A phenylalanine on a strand of uracil phosphoribosyltransferase from Flavobacteriia anchors the site studied here, with leucines and charged side chains nearby. The starting minibinder has 68 residues and meets this surface with two helices and an acidic connecting loop. All structures and binding effects are computed and would need confirmation by experiment.

Target sequence: MQIHHVSTSNSILNHFLNQIRSVDAQKDRMRFRRNLERIGEIMAYEISKTLDFDHCEVTTPLGIKSSYLISNEVVLCSILRAGLPLHLGFLNYFDEAENGFVAAFRKHVGDGFEIEVGYEAIPDLAHKTLLLLDPMLATGQSIVAVLNQLKLMGTPDEIHIAVVIAAPEGIAYLESVLPSHVHLWIASIDDKLNDKKYIIPGLGDAGDLAYGSKL

Starting binder: RSRYSRYGSRDYWRWRLKQEIEAAEAQIKALENFLKNSDDDDDDDVKEDFKEQLEEAKEMLEDAKEAL

Structure prediction before any mutation:
């Protein structure tokens, strides 16, 4: 597995990450959703640099510019918790991409847990470039379960997993079970998981923060 | 879809709205499927979160369709 830590250098990304973490700033649900979208845009840009490009020519009023366009056929697939904001950040840049969403959730079975995957409207993945989006990488079990189910939709040529906040335990798990050619993109690496498998220091529940509790 | 059609200003924004509609429809479908297949053993907080996301996605879908 190839690991890319996007925030290894200081940048404006720090501001958006800080704003989704801050107990004061995160209270504004619109701002929280907008910051997730901005983080998604930044991560999409960084991922795009590693993709395949074909030559093209662009006609301007003053001449012709030689340039390059992404040749990959991109599929954006989000694992549901934070919903649409992170997905839209990627879609703003990969604006030809097909879209999919997958529900993955813990189900108590005996003394442990199983990950149950529900999915619908997931496009064919054969020979495409899959961008699998999940705001939070805690244990990594949901990502692995989703990838195993997505094999039924065809084999993608490339797999990029994009997460905003990750625990080291989840990164180590994915590295131990996923193929060496899979890419993992991480905006920020946190300290650990707690006993309840929450990311520490984390940010809380991305779904609640994005949409809030209705009374 | 032809890449050239999206470089016209009106054609681009109509195409952009259609992409947002498709994403919202995919999200709604996934959320409805989860809620349909969930049982009493599933976390009530997760179910409530997904119900709230479903309501918001439906509102966004209606707004995008009206703009189209």
């Amino acid at each position: 597995m190839q690991i890319h830590h996007v925030s290894t250098s200081n940048s404006i990304l720090n501001h958006f990450l800080n704003q989704i973490r801050s107990v004061d700033a995160q209270k504004d649900r619109m701002r929280f959703r907008r910051n997730l979208e901005r983080i998604g845009e930044i991560m999409a840009y960084e991922i795009s640099k590693t993709l395949d490009f074909d030559h093209c020519e662009v006609t301007t009023p003053l001449g012709i510019k030689s340039s390059y366009l992404i040749s990959n056929e991109v599929v954006l697939c989000s694992i549901l918790r934070a919903g649409l904001p992170l997905h839209l950040g990627f879609l703003n840049y990969f604006d030809e991409a097909e879209n999919g969403f997958v529900a993955a959730f813990r189900k108590h079975v005996g003394d442990g847990f199983e990950i149950e995957v529900g999915y619908e409207a997931i496009p064919d993945l054969a020979h495409k470039t899959l961008l699998l989006l999940d705001p939070m990488l805690a244990t990594g079990q949901s990502i692995v379960a989703v990838l195993n189910q997505l094999k039924l939709m065809g084999t993608p040529d490339e797999i990029h997993i994009a997460v905003v906040i990750a625990a080291p335990e989840g990164i180590a798990y994915l590295e131990s079970v996923l193929p060496s050619h899979v890419h993992l993109w991480i905006a920020s690496i946190d300290d650990k998981l707690n006993d309840k498998k929450y990311i520490i220091p984390g940010l809380g529940d991305a779904g609640d923060l994005a949409y809030g509790s209705k009374l | 879809r032809s890449r050239y059609s999206r470089y016209g200003s009106r054609d681009y924004w109509r195409w952009r709205l259609k992409q947002e509609i498709e994403a919202a429809e995919a999200q709604i479908k996934a959320l409805e499927n989860f809620l349909k297949n969930s049982d009493d053993d599933d976390d009530d907080d997760v179910k409530e979160d997904f119900k709230e996301q479903l309501e918001e996605a439906k509102e966004m879908l209606e707004d995008a369709k009206e703009a189209l």

Each round makes substitutions in the working design, the best binder so far, and is compared with it.

## Round 1: p.Asp39Glu

Binder loop residue Asp39 forms a salt bridge with target Lys107. Introduced into this binder, p.Asp39Glu is predicted to be neutral and is not retained. The variant has no reliable pose, so the fate of the salt bridge is unknown.

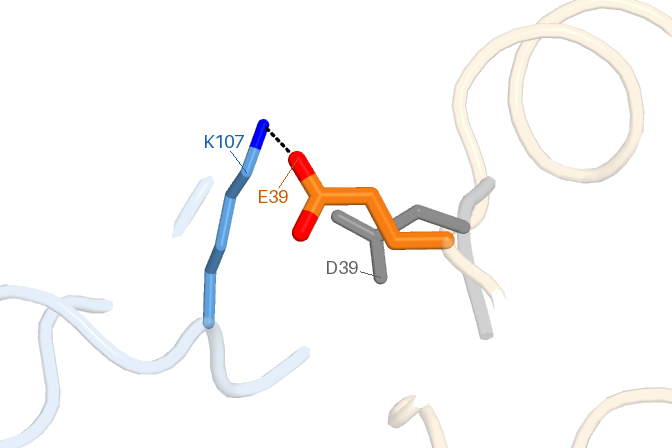
Close-up of p.Asp39Glu by target Lys107, with the old side chain gray, the new one orange and target residues blue. Throughout, dashed lines are the polar contacts of just the one model drawn; some don't hold up in repeat predictions, and the text doesn't count them.

## Round 2: p.Gln19Arg/p.Asn33Ala

In the binder's first helix, Gln19 hydrogen-bonds to the backbone of target Ala97, and Asn33 grazes target Gly118, Tyr119 and Glu120. The sequence containing both substitutions is predicted to bind more tightly and becomes the working design.

Arg19 bonds to the backbones of target Asp95 and Ala97 and packs against Glu96, while Ala33 makes no stable contact. A long, positive hydrogen-bond donor plausibly suits this acidic loop, although neither substitution is tested alone.

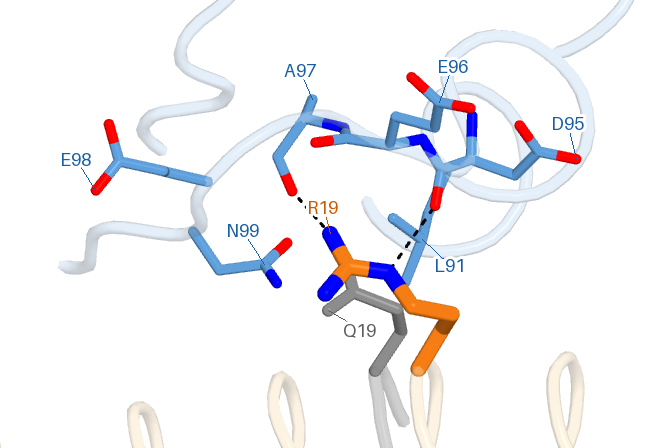
p.Gln19Arg beside target Asp95, Glu96 and Ala97.

## Round 3: p.Arg3Gln

Arg3, near the binder's N-terminus, has no lasting target contact in the working design. For complex formation, p.Arg3Gln makes no predicted difference and is dropped. Gln3 only brushes target Leu69 and Glu96, suggesting a peripheral position.

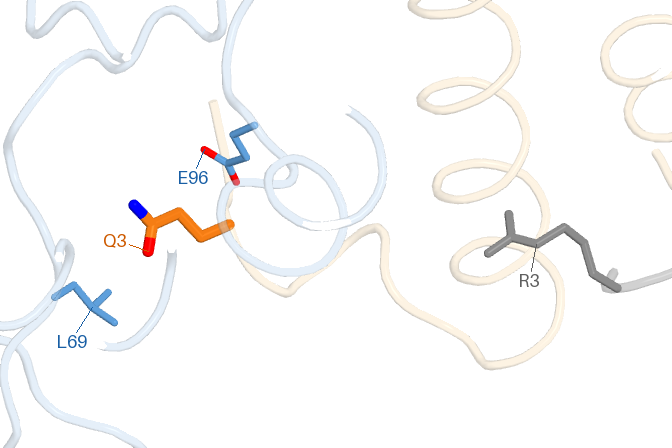
p.Arg3Gln near target Leu69 and Glu96, with the old binder superposed on the new pose.

## Round 4: p.Ala23Ser/p.Ala26Ser/p.Asp42Asn

First-helix residues Ala23 and Ala26 pack against target Asn99 and Phe101, respectively, and loop residue Asp42 lies near the like charge of target Glu116. If these substitutions are applied, predicted binding falls sharply, so they are rejected.

No dependable pose emerges. Serine may add poorly satisfied hydroxyls to a packing surface and weaken the helix, but the individual effects cannot be separated.

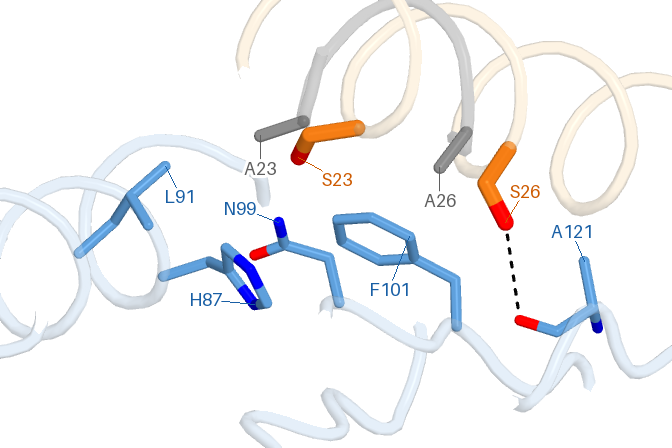
p.Ala23Ser and p.Ala26Ser near target Asn99 and Phe101.

## Round 5: p.Ala24Thr/p.Ala26Leu/p.Val46Asp

Binder Ala24 has no stable contact, Ala26 rests on target Phe101, and second-helix Val46 rests on target Phe105. Introduced together, the substitutions are a predicted improvement and are carried forward.

Thr24 reaches target Leu84, and Leu26 covers target Asn99, Phe101 and Ala121. Asp46 still packs on Phe105 and adds a salt bridge and a backbone hydrogen bond with target Arg106. Binder Asp41 also engages target Lys107 and His108, while binder Phe50 leaves target Arg81. Fuller packing and charge pairing may both contribute.

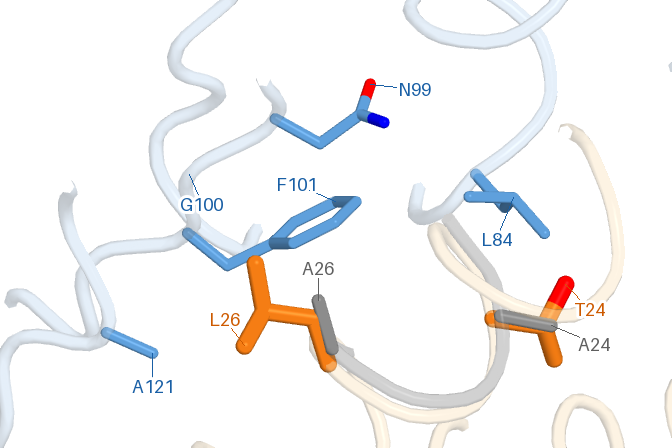
p.Ala26Leu and p.Ala24Thr with target Leu84, Asn99, Phe101 and Ala121.

## Round 6: p.Glu52Asp

Glu52, in the binder's second helix, lightly contacts target Tyr211 and Lys214. The sequence containing p.Glu52Asp is expected to bind with unchanged tightness and is not kept. Asp52 packs against target Ser213, apparently trading one marginal contact for another.

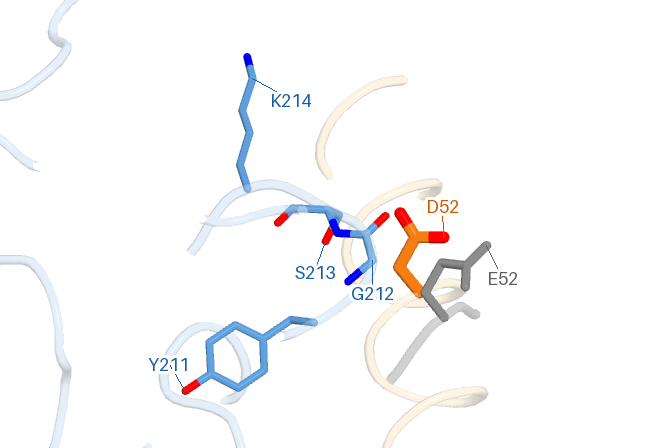
p.Glu52Asp beside target Tyr211, Ser213 and Lys214.

## Round 7: p.Arg16His/p.Arg19Asn

Binder Arg16 packs against and hydrogen-bonds to target Asn92, while Arg19 bonds to the backbones of target Asp95 and Ala97. The computed consequence for complex formation is a loss, and both arginines stay.

His16 preserves the Asn92 contacts, but the shorter Asn19 reaches only Asp95. The missing bond and reduced positive charge beside an acidic loop are possible causes.

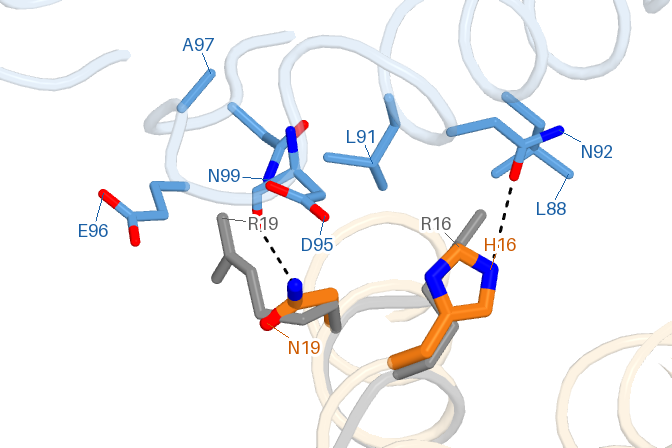
p.Arg19Asn and p.Arg16His near target Asn92, Asp95 and Ala97.

## Round 8: p.Glu52Asp/p.Glu56Gln

Binder Glu52 skims target Tyr211 and Lys214, while Glu56 packs on Tyr211 and forms a salt bridge with target Arg33. If both substitutions are applied, predicted binding stays flat, and the working design stands.

Asp52 remains marginal. Gln56 keeps the packing and hydrogen-bonds to Arg33, so a neutral polar group seems adequate here.

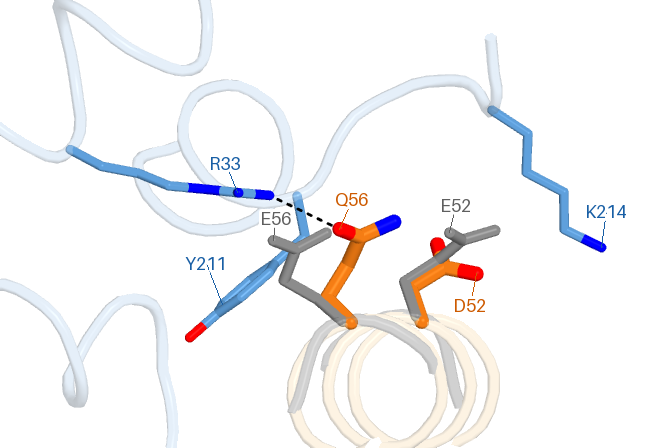
p.Glu56Gln and p.Glu52Asp with target Arg33, Tyr211 and Lys214.

## Round 9: p.Ala23Lys/p.Ala30Tyr

Binder Ala23 packs against target Asn99, and Ala30 just reaches target Leu80 and Phe101. Introduced into this binder, the pair is a large predicted setback and is discarded. The variant cannot be placed reliably. Either bulky side chain could crowd the first helix off the target's strand.

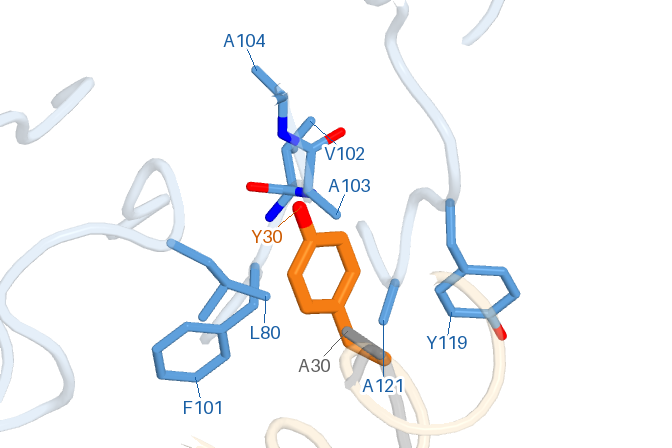
p.Ala30Tyr near target Leu80, Phe101 and Ala103, with the variant superposed on the earlier pose.

## Round 10: p.Ala33Val/p.Glu52Asp

Binder Ala33 has no persistent contact, and Glu52 grazes target Tyr211 and Lys214. The sequence containing both substitutions is predicted to bind more loosely and is rejected.

Val33 packs on target Tyr119, Asp52 loses contact, and binder Asp39 and Asp41 release target Lys107 and His108. Because p.Glu52Asp alone is neutral, valine is the likelier cause, perhaps by disturbing the nearby binder loop.

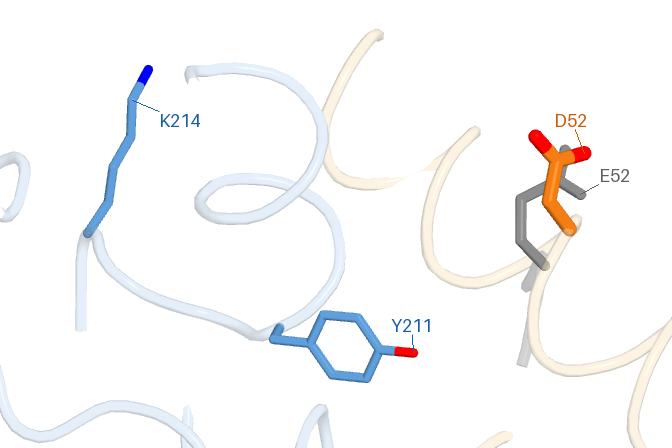
p.Glu52Asp near target Tyr211 and Lys214.

## Round 11: p.Asp43Gln

Binder loop residue Asp43 makes a salt bridge and a backbone-to-backbone hydrogen bond with target Arg106. It also packs against and bonds to target His108. The predicted consequence of p.Asp43Gln for complex formation is a loss, so aspartate remains.

Gln43 holds none of these contacts, and the bridge from binder Asp39 to target Lys107 disappears. A short acidic side chain probably helps fasten the loop to this basic strand.

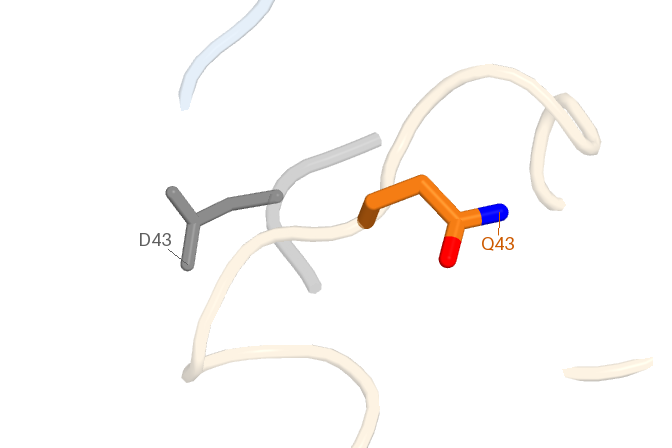
p.Asp43Gln with the old binder superposed on the new pose and no target residue close enough to draw.

## Round 12: p.Thr24Asp/p.Phe34Ala/p.Asp42Gly/p.Asp43Glu

Binder Thr24 packs on target Leu84, and Phe34 and Asp42 on target Phe105. Asp42 also pairs with target Lys107, while Asp43 holds target Arg106 and His108. If all four substitutions are applied, predicted binding goes down, and none is kept.

Asp24, Ala34 and Gly42 make only glancing contacts, and Glu43 retains His108 but loses Arg106. Lost packing and salt bridges offer a likely explanation, with no single substitution isolated.

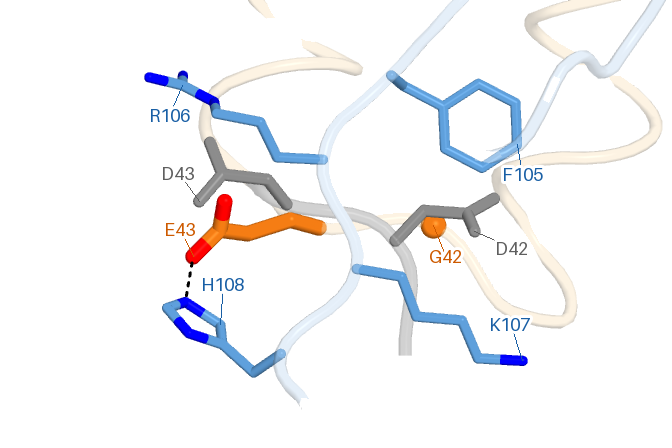
p.Asp43Glu and p.Asp42Gly along target Phe105, Arg106, Lys107 and His108.

## Round 13: p.Leu26Tyr

Binder Leu26 covers target Asn99, Phe101 and Ala121. Introduced into this binder, p.Leu26Tyr is a predicted setback and is dropped.

Tyr26 touches the same residues, so local contacts do not explain the result. Farther away, binder Asp41 and Asp42 lose contacts with the target, hinting that the larger ring alters how the binder sits.

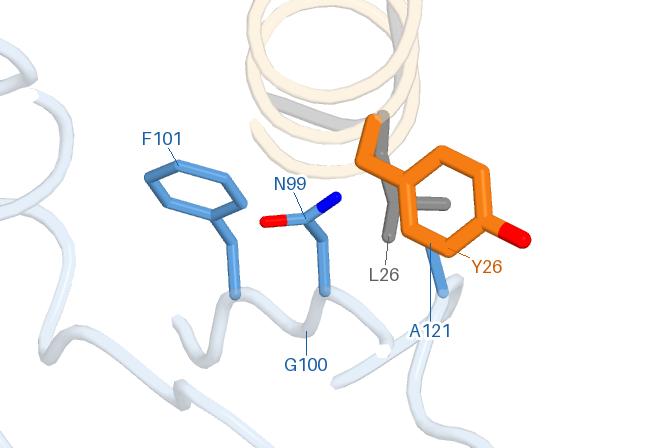
p.Leu26Tyr against target Asn99, Phe101 and Ala121.

## Round 14: p.Gln27Ala

First-helix Gln27 packs against target Leu80, Leu84 and Phe101. The sequence containing p.Gln27Ala is predicted to bind more tightly and becomes the working design.

Ala27 keeps Leu84 and Phe101, and binder Met60 gains contact with target Arg33. Alanine favors helices and probably spares the cost of burying a polar amide among hydrophobic side chains.

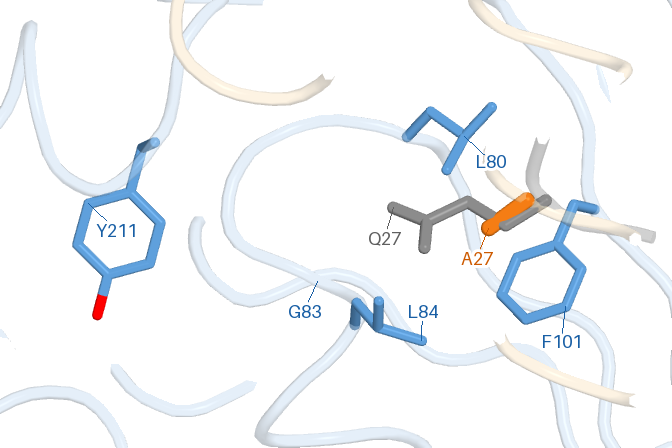
p.Gln27Ala among target Leu80, Leu84 and Phe101.

## Round 15: p.Arg16Leu/p.Glu59Ile

Binder Arg16 bonds to target Asn92 and packs against it and Asp95, while second-helix Glu59 forms a salt bridge with target Arg29. For complex formation, the pair makes no computed difference and is not adopted.

Leu16 only brushes target Leu91 and Asp95, and Ile59 has no stable contact. The lost polar interactions may be worth little in this design, or the two effects may offset each other.

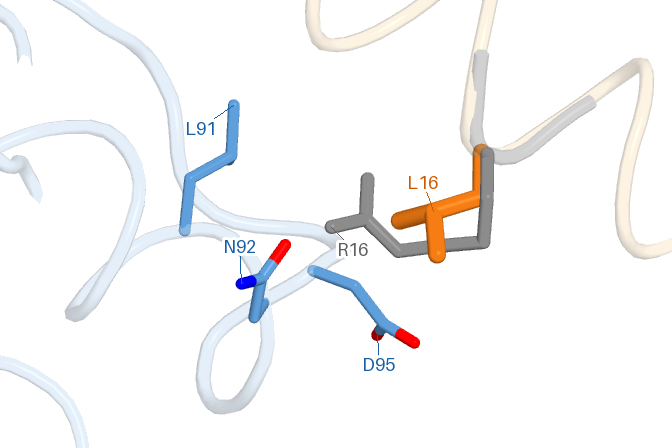
p.Arg16Leu near target Leu91, Asn92 and Asp95.

## Round 16: p.Ala30Val

Binder Ala30 sits just within reach of target Leu80 and Phe101. If p.Ala30Val is applied, predicted binding goes up, and the substitution is carried forward.

Val30 packs against target Leu80, Phe101, Ala103, Tyr119, Glu120 and Ala121, although binder Gln53 loses its bond to the backbone of target Arg81. Valine appears to fill a shallow hollow that may be too small for the tyrosine of round 9.

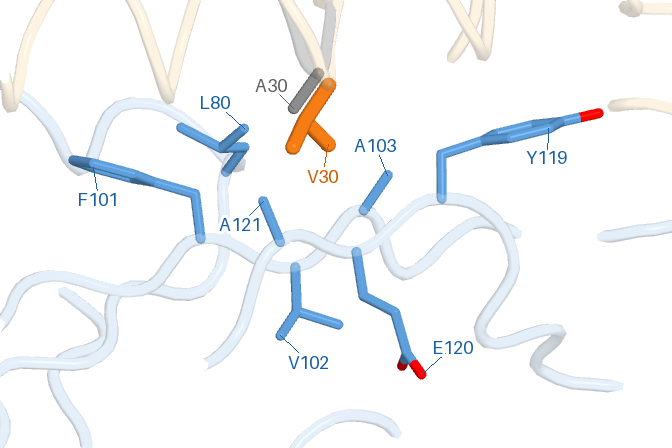
p.Ala30Val amid target Leu80, Phe101, Ala103 and Tyr119.

## Round 17: p.Leu31Tyr/p.Asp49Glu/p.Gln53Gly/p.Met60Ile

Binder Leu31 packs on target Leu80. In the second helix, Asp49 lies near the like charges of target Asp205 and Asp208, and Met60 contacts target Leu84. Gln53 bonds to the Leu80 backbone and packs on target Arg81 and Tyr211. Introduced together, the substitutions are a predicted improvement and enter the working design.

Tyr31 packs on Leu80 and Arg81 and bonds to the Arg81 backbone, while Gly53 makes little contact and may leave room for the ring. Glu49 forms a salt bridge with Arg81 and touches target Leu209, and Ile60 spans target Leu84 and Leu88. Relieved repulsion and better packing are both plausible, but the credit cannot be divided.

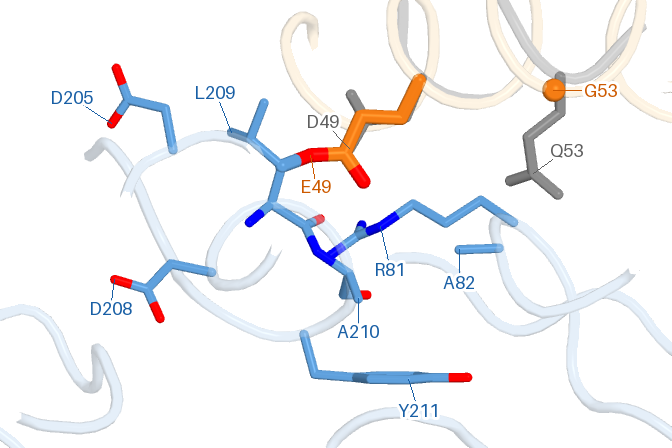
p.Asp49Glu and p.Gln53Gly near target Arg81, Asp205, Asp208 and Tyr211.

## Round 18: p.Arg16Val

Binder Arg16 now bonds to the side chain and backbone of target Asn92 and forms a salt bridge with target Asp95. The sequence containing p.Arg16Val is predicted to bind far more loosely and is rejected.

The pose shifts: Val16 meets target Met30, and binder Tyr12 and Trp15 leave the target's acidic loop. Since leucine is tolerated in round 15, lost charge alone is an incomplete explanation. Valine's short, branched shape may suit this helix position poorly, or the arginine may matter more in the current design.

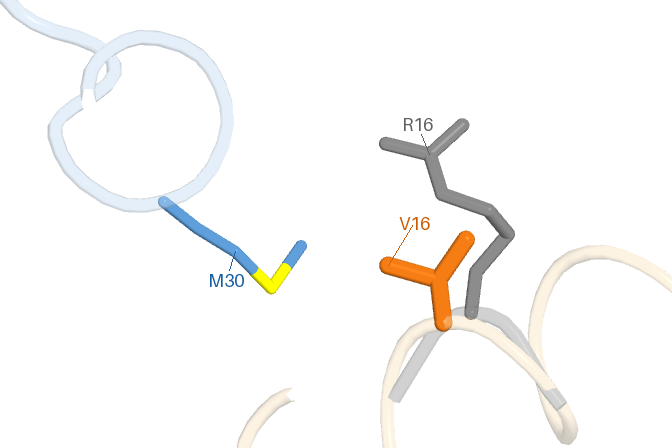
p.Arg16Val with target Met30, the old binder superposed on the new pose.

## The final design and what the target favors

The best design is that of round 17, which also carries the substitutions of rounds 2, 5, 14 and 16. It is predicted to bind far better than the starting binder, with a confidently modelled interface.

Final binder: RSRYSRYGSRDYWRWRLKREIEATELAIKVYEAFLKNSDDDDDDDDKEEFKEGLEEAKEILEDAKEAL

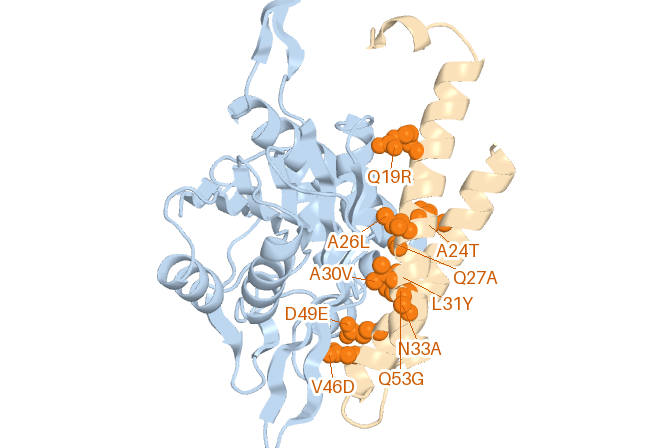
The final complex, with the target pale blue, the binder pale orange and side chains that differ from the start as orange spheres.

The predictions favor a closely fitted nonpolar face around target Phe101 and Leu80: alanine at binder positions 23 and 27, leucine at 26 and valine at 30. Binder Tyr31, Phe34, Phe50 and Ile60 extend this packing toward target Arg81, Phe105 and Leu84.

Complementary charges flank that core. Arginines at binder positions 16 and 19 suit the target's acidic loop around Asp95. Aspartates at 39, 42, 43 and 46, with glutamate at 49, suit target Arg81, Arg106 and Lys107. Binder positions 3 and 52 appear to matter little.

The models disfavor tyrosine at binder position 26, valine at 16, glutamine at 43 and probably valine at 33. Combinations that put polar or bulky side chains into the close fit at 23, 26 and 30 are also best avoided.